Biochemist: How does a nanobody grip a site made mostly of strands, where greasy and aromatic side chains lie beside acidic and polar ones? It has to cover the former without stranding the latter away from water. The target is bacterial ferrous iron transport protein A.

Target sequence: MEGRVVLLNGDMVGVRLNDSSYSVFRMIDQLKQVPVEIGDSFIGSLSTTGPQLLLHCRTQQWVEVRIKLARSQIAAKTKRFIRSSTPRLAH

Starting nanobody: QVQLQESGGGLVQAGGSLRLSCAASGSSGVIRATTWYRQAPGKQREWVATMYSNGNTFYASSVEGRFTLSRDNAKNTVYLQMNSLKPEDTAVYYCNLYKRGIEYWGQGTQVTVSS

Here is the predicted structure of the unmutated complex.
Amino acid sequence: MEGRVVLLNGDMVGVRLNDSSYSVFRMIDQLKQVPVEIGDSFIGSLSTTGPQLLLHCRTQQWVEVRIKLARSQIAAKTKRFIRSSTPRLAH
Amino acid sequence: QVQLQESGGGLVQAGGSLRLSCAASGSSGVIRATTWYRQAPGKQREWVATMYSNGNTFYASSVEGRFTLSRDNAKNTVYLQMNSLKPEDTAVYYCNLYKRGIEYWGQGTQVTVSS
Repeated sequence: MEGRVVLLNGDMVGVRLNDSSYSVFRMIDQLKQVPVEIGDSFIGSLSTTGPQLLLHCRTQQWVEVRIKLARSQIAAKTKRFIRSSTPRLAH
Repeated sequence: QVQLQESGGGLVQAGGSLRLSCAASGSSGVIRATTWYRQAPGKQREWVATMYSNGNTFYASSVEGRFTLSRDNAKNTVYLQMNSLKPEDTAVYYCNLYKRGIEYWGQGTQVTVSS
């Protein structure tokens, strides 16, 4: 499944899926700083909550993530979810 | 270390079929993902399809329904069955393995689809 990045908040990423639903994931790889931008695509199991391994298409890098919200039909819920989440980034 | 052998490329008429193979050797442990990419002349390399270790498969929209991943675990080989080939499928196809944070690349196999 492919998801296009439409929302960002630190290590939280909101994607629009091919079926027009939304998923939200947190990037959890502290040793890798993948430069995610709006409009980027991710490939993988975007509709299943929990730990997932995704492909970041523009950089062709693998990213360890946790899917927090899967296949939501409501854009406003996705936006609130990302906004209410505290970013967790390693230095 | 892990070594890849890609095979199965060639010249085929539009509407035809090919099966690509990606055979891995010299590996212990779990290959978490096997991916096919393709690159046409003058274009960026594009993702085609991925198989995860749990057997889940994902396809680019341009190939979904025409291309199928399968595997033979005894041979450590992943196959890409390409059906209903179109001239726009013409590219060098690359196999990529992801294992423990490390990626392994094949040298590529040419697929040419004539109209």

Structural biologist: The structures and outcomes I describe are all computed, and none is measured. With each chain numbered sequentially, the nanobody's A33, T50, Y52, Y98 and E103 start out against target W62. Its W47 covers target I43 and L55, Y37 and R45 meet target Q60, and R32 forms a salt bridge with target E64.

Biochemist: Each step modifies the working design, meaning the best so far. Is G101R, in CDR3, likely to strengthen binding?

Structural biologist: Yes, likely. Glycine makes no lasting contact, whereas arginine reaches target D29 in a loop and forms a salt bridge. That added charge pair probably explains the gain. R101 joins the working design.

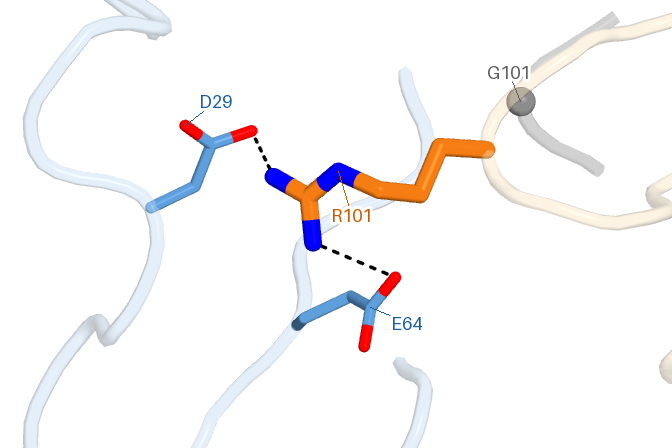
G101R beside target D29 and E64, with the old side chain gray, the new one orange and target residues blue. Each close-up shows one of several predicted models, with close polar atoms joined by dashes; only those that persist from model to model count as bonds in the text.

Biochemist: Is N56D/N96F expected to be affinity-enhancing or affinity-reducing?

Structural biologist: Expected to be strongly reducing. N56 in CDR2 hydrogen-bonds to target S45, and N96 in CDR3 grazes target W62. The variant has no reliable predicted placement, so I cannot tell whether the new charge or the bulky ring is responsible.

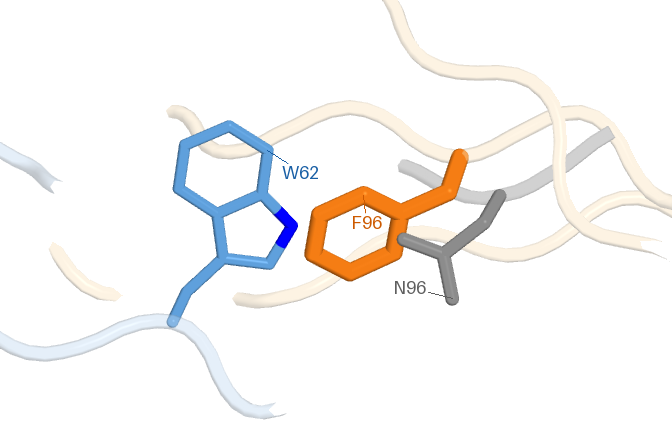
N96F beside target W62.

Biochemist: Describe the change in predicted affinity resulting from F58L/R101F.

Structural biologist: Predicted affinity falls sharply. F58 in CDR2 rests on target M1, I43 and G44, and R101 pairs with target D29. Phenylalanine cannot make that salt bridge, but leucine also alters the packing, and the modelled complex is too uncertain to separate the two.

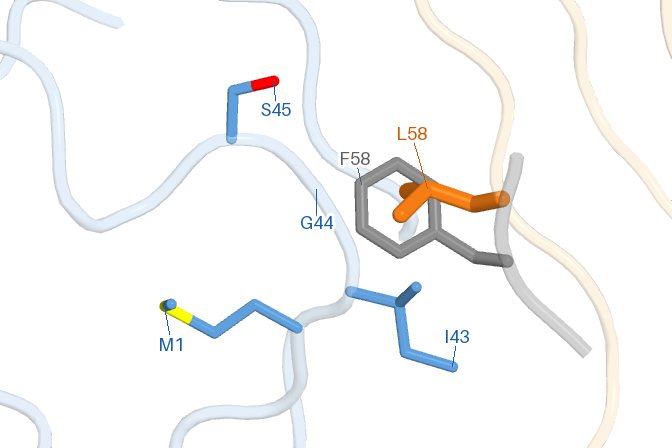
F58L beside target M1, I43, G44 and S45.

Biochemist: Does F58M/E103D leave the nanobody binding better or worse than the working design?

Structural biologist: Better, by prediction. Flexible methionine keeps target I43 and G44 but lets go of M1. The shorter aspartate in CDR3 only brushes target W62, and the nanobody's Y52 loses target G44. These thinner contacts do not explain the gain. Both substitutions carry forward.

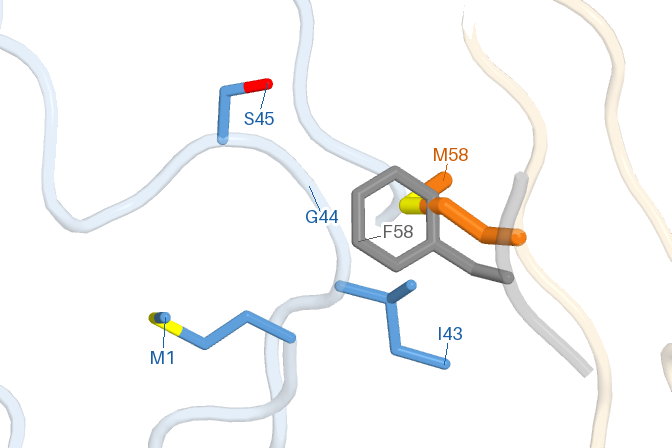
F58M beside target M1, I43, G44 and S45.

Biochemist: Does binding rise after T50Q?

Structural biologist: No, it is predicted to fall. This CDR2 position lies against target W62 with either side chain. The longer, more polar glutamine may fit less comfortably than compact threonine, though the contacts show no clear cause. T50 stays.

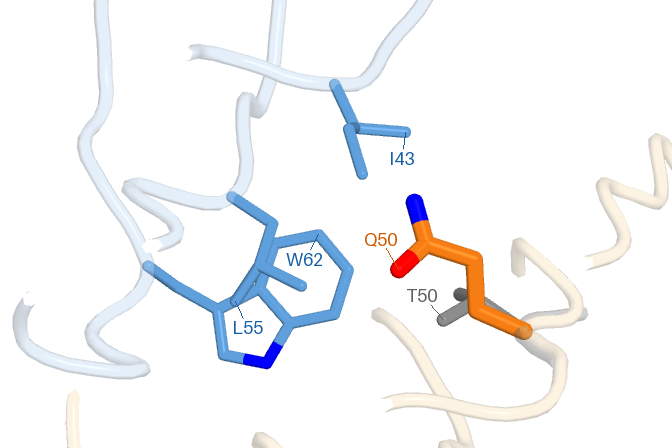
T50Q beside target I43, L55 and W62.

Biochemist: State how T50F/Y98Q alters the interaction with the target.

Structural biologist: The predicted interaction is greatly diminished, with no dependable binding geometry. In the working design, Y98 in CDR3 lies against target K32, L53 and W62 and hydrogen-bonds to that lysine. Glutamine removes its broad ring, while phenylalanine at 50 may crowd target W62. Either could be costly.

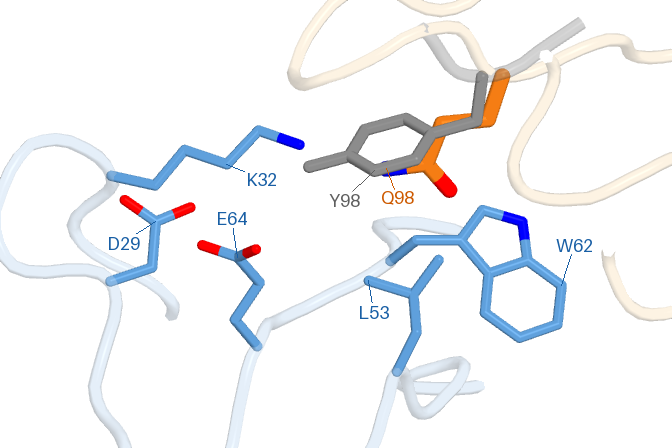
Y98Q beside target D29, K32, L53, W62 and E64.

Biochemist: Is Y52R/Y98D likely to strengthen binding?

Structural biologist: No, it probably weakens it severely. Y52 in CDR2 hydrogen-bonds to the backbone of target L53, and both tyrosines cover target L53 and W62. The variant's placement is uncertain, but two charges seem poor replacements for rings on such a nonpolar patch.

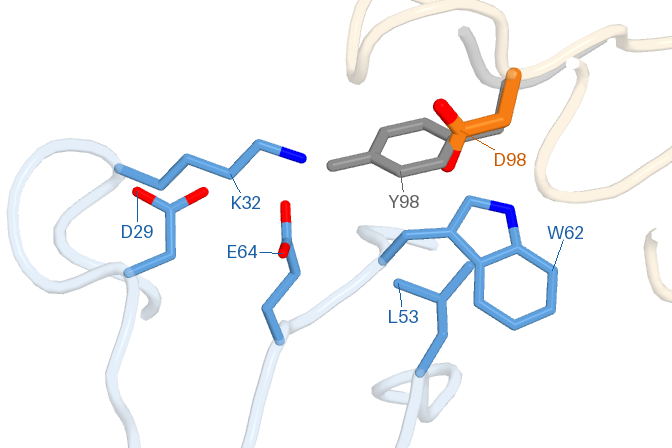
Y98D, laid onto the earlier design's pose, beside target D29, K32, L53, W62 and E64.

Biochemist: Is N56I/R100D expected to enhance or reduce affinity?

Structural biologist: Expected to enhance it. By now N56 has no persistent contact, and isoleucine only skims target S45. Position 100 in CDR3 holds no lasting contact as either arginine or aspartate. The contacts leave this gain unexplained, and both substitutions enter the working design.

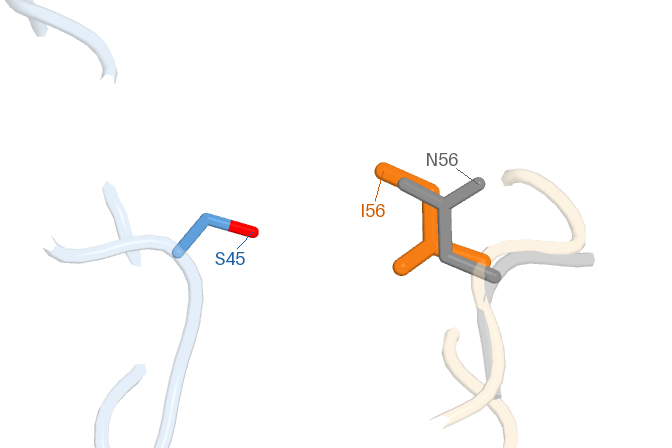
N56I beside target S45.

Biochemist: What happens to predicted affinity with Y52F?

Structural biologist: It falls steeply, and the nanobody no longer has a convincing placement. Phenylalanine keeps the ring that covers target L53 and W62 and lacks only the hydroxyl. Since this is the sole change, I infer that the hydrogen bond to the target L53 backbone matters greatly.

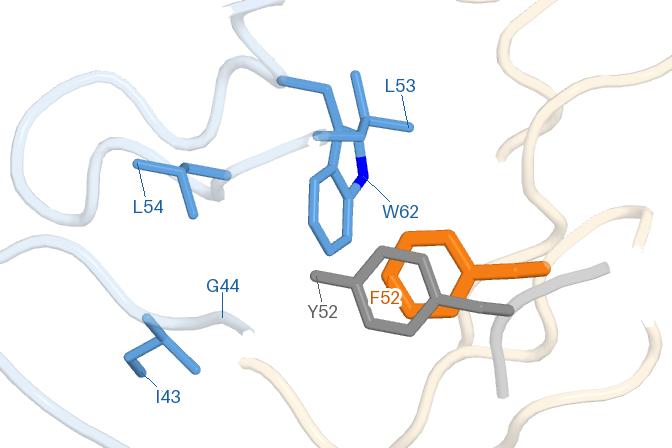
Y52F beside target I43, G44, L53, L54 and W62.

Biochemist: Tell me whether R32Q/R101L leaves binding better or worse.

Structural biologist: Much worse, in the prediction. R32 in CDR1 lies along target L53 and pairs with E64, while R101 now bridges both target D29 and E64. No trustworthy complex emerges. Neutral replacements cannot form those salt bridges, which is a plausible cause, though their separate costs are unknown.

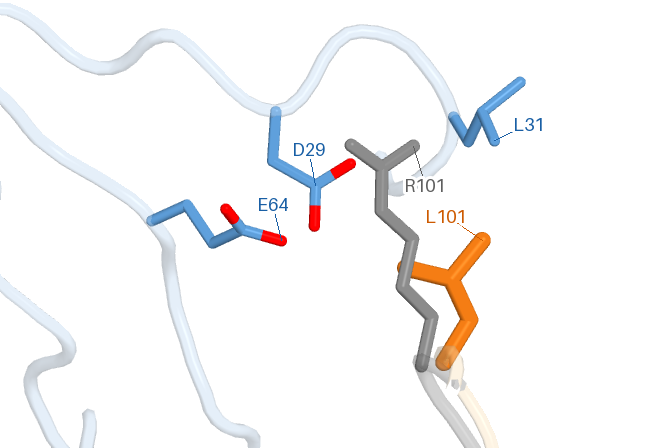
R101L, laid onto the earlier design's pose, beside target D29, L31 and E64.

Biochemist: Determine whether binding rises after Y52L/N96M.

Structural biologist: No, predicted binding drops a long way. Leucine keeps target W62 but loses both the packing and the backbone bond at target L53, and the nanobody's R32 also leaves L53. Methionine settles against target W62 and Y98 gains a hydrogen bond to target E64, apparently too little compensation.

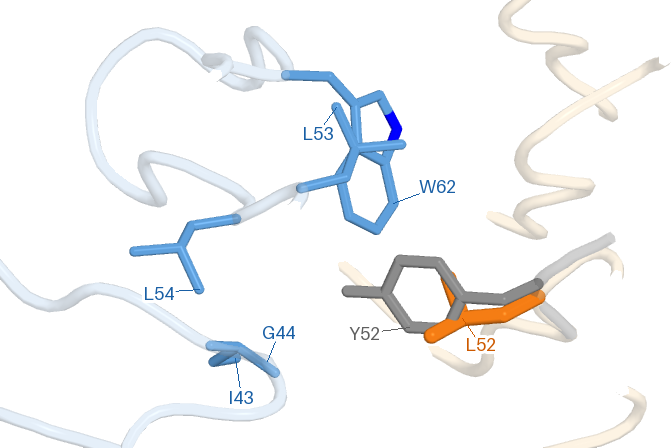
Y52L beside target I43, G44, L53, L54 and W62.

Biochemist: How does N96K alter the interaction?

Structural biologist: The modelled interaction is much diminished. Asparagine just touches target W62, whereas lysine hydrogen-bonds to the backbone of target Q60. The new bond does not account for a loss. Perhaps it fails to repay the cost of partly burying a charge.

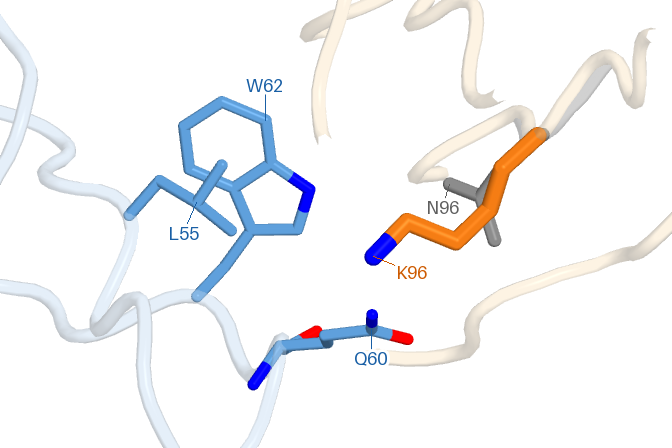
N96K beside target L55, Q60 and W62.

Biochemist: Is R32K in the nanobody likely to strengthen binding?

Structural biologist: No, it probably weakens it greatly. Lysine keeps the salt bridge to target E64 but loses the packing on target L53. This comes despite new links from Y98 to target E64 and from D103 to the target's own K32. Charge alone seems insufficient, and arginine's flat guanidinium group may supply the needed shape.

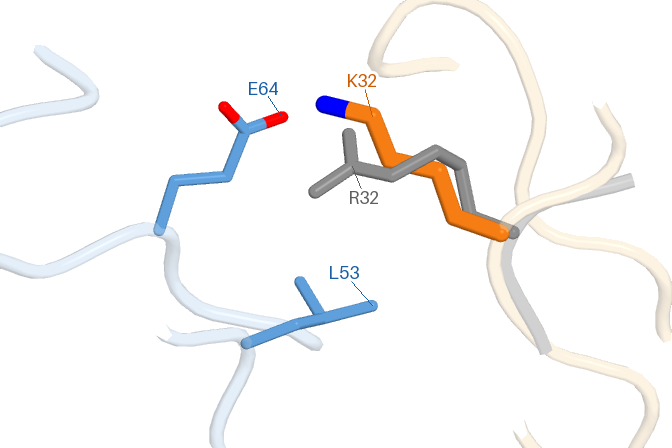
R32K beside target L53 and E64.

Biochemist: Should we expect Y52F/N96D to be affinity-enhancing or affinity-reducing?

Structural biologist: Expect it to be heavily reducing, with no well-defined complex. The hydroxyl that bonds to target L53 is gone, and an acid replaces the asparagine near target W62. Y52F already fares badly alone, so we learn only that aspartate does not rescue it.

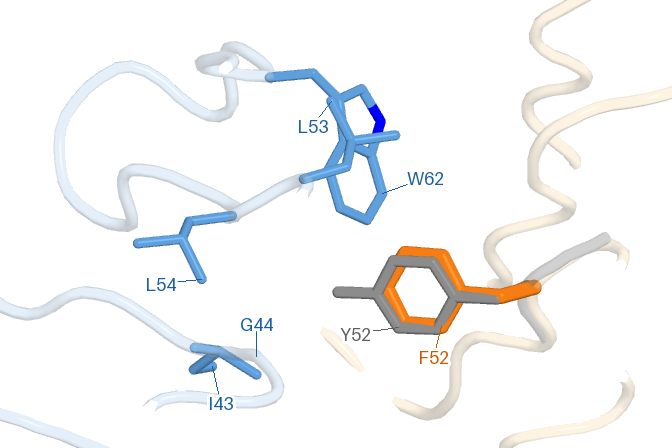
Y52F, laid onto the earlier design's pose, beside target I43, G44, L53, L54 and W62.

Biochemist: Describe the change in predicted affinity with T50S/Y98V.

Structural biologist: Predicted affinity falls markedly. T50 touches target W62, and Y98 spans target L53 and W62. Both replacements are smaller and may leave that patch poorly covered, but the variant's position is too doubtful to confirm this.

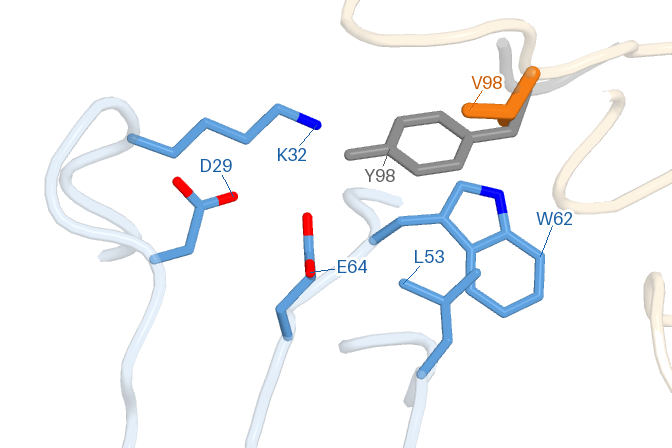
Y98V, laid onto the earlier design's pose, beside target D29, K32, L53, W62 and E64.

Biochemist: Does Y52F/Y98W bind better or worse than the working design?

Structural biologist: Far worse, as computed, and without a credible placement. Both positions over target L53 and W62 stay aromatic, yet phenylalanine cannot make the backbone hydrogen bond. That could explain the whole loss, so tryptophan at 98 remains an open question.

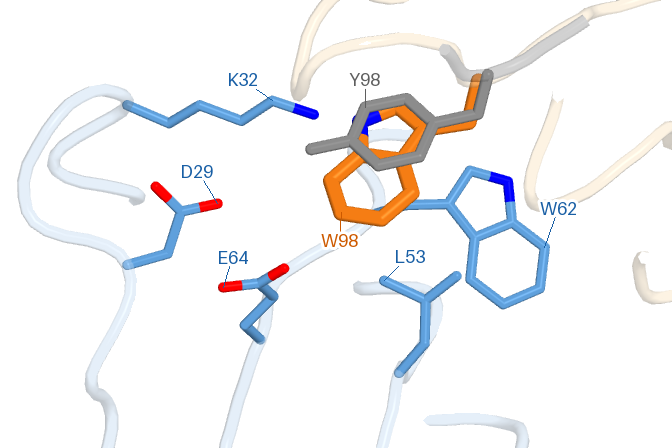
Y98W beside target D29, K32, L53, W62 and E64.

Biochemist: Does binding rise after R32L/T35P?

Structural biologist: No, it is predicted to fall drastically. Leucine cannot replace arginine's salt bridge to target E64. T35 in CDR1 makes only glancing contact with target W62, but proline removes a backbone NH and may distort the nanobody. With no reliable complex, both remain suspects.

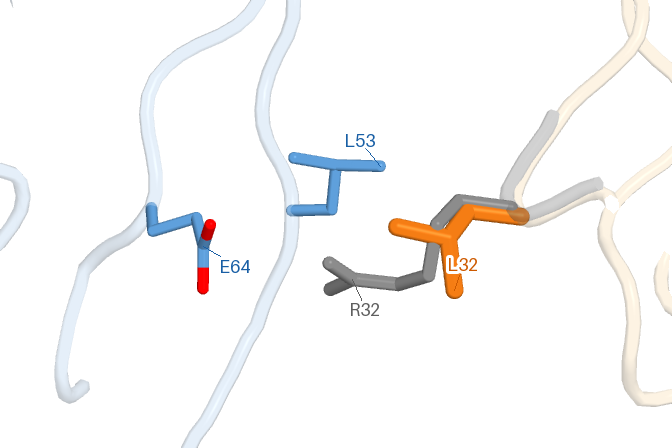
R32L, laid onto the earlier design's pose, beside target L53 and E64.

Biochemist: State how Y52W/D103S alters the interaction.

Structural biologist: The predicted interaction is enhanced. Tryptophan keeps the bond to the target L53 backbone, presumably through its indole NH, and extends the packing from target L53 and W62 to I43 and G44. Serine, like aspartate, only brushes target W62. Elsewhere, M58 regains target M1, N96 hydrogen-bonds to target W62, and Y98 to target E64. The larger ring is an attractive explanation, though neither substitution is tested alone. Both are kept.

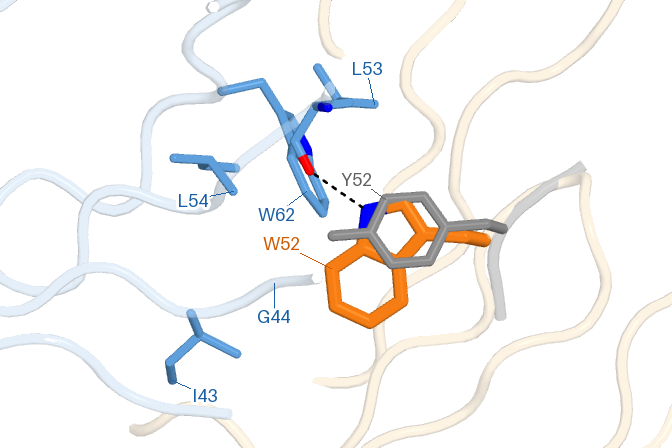
Y52W beside target I43, G44, L53, L54 and W62.

Biochemist: Which design comes out best overall?

Structural biologist: That one, which differs from the start by Y52W/N56I/F58M/R100D/G101R/E103S. It is predicted to bind far better than the starting nanobody, and its interface is modelled with confidence.

Final nanobody: QVQLQESGGGLVQAGGSLRLSCAASGSSGVIRATTWYRQAPGKQREWVATMWSNGITMYASSVEGRFTLSRDNAKNTVYLQMNSLKPEDTAVYYCNLYKDRISYWGQGTQVTVSS

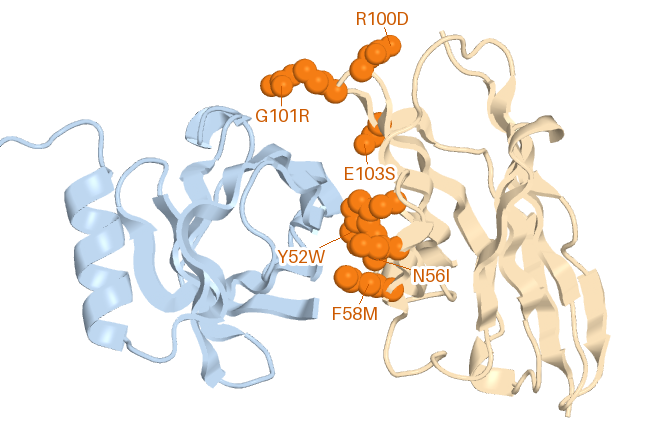
The whole final complex, with the target pale blue, the nanobody pale orange and side chains that differ from the start as orange spheres.

Biochemist: So what does this target want from a binder?

Structural biologist: The predictions favor close cover of target L53 and W62, with positive charge facing the nearby acids. Nanobody position 52 does best with an aromatic side chain that can also donate a hydrogen bond to the target L53 backbone, meaning tyrosine or tryptophan. Arginine suits 32, where it both covers target L53 and pairs with E64, and 101, where it reaches target D29 and E64.

Around target W62, the predictions favor keeping compact T50, neutral N96 and aromatic Y98, although 98 is only ever changed alongside another position. Methionine or phenylalanine at 58 covers target M1, I43 and G44. The framework's Y37, R45 and W47 contact target Q60, I43 and L55, but are never varied. Positions 56, 100 and 103 have little contact in the final design and appear more forgiving.

The predictions argue against losing the donor at 52, putting lysine at 32 or 96, or lengthening 50 to glutamine. Variants that remove either interface arginine also fare poorly, and an extra hydrogen bond or salt bridge does not by itself ensure better predicted binding.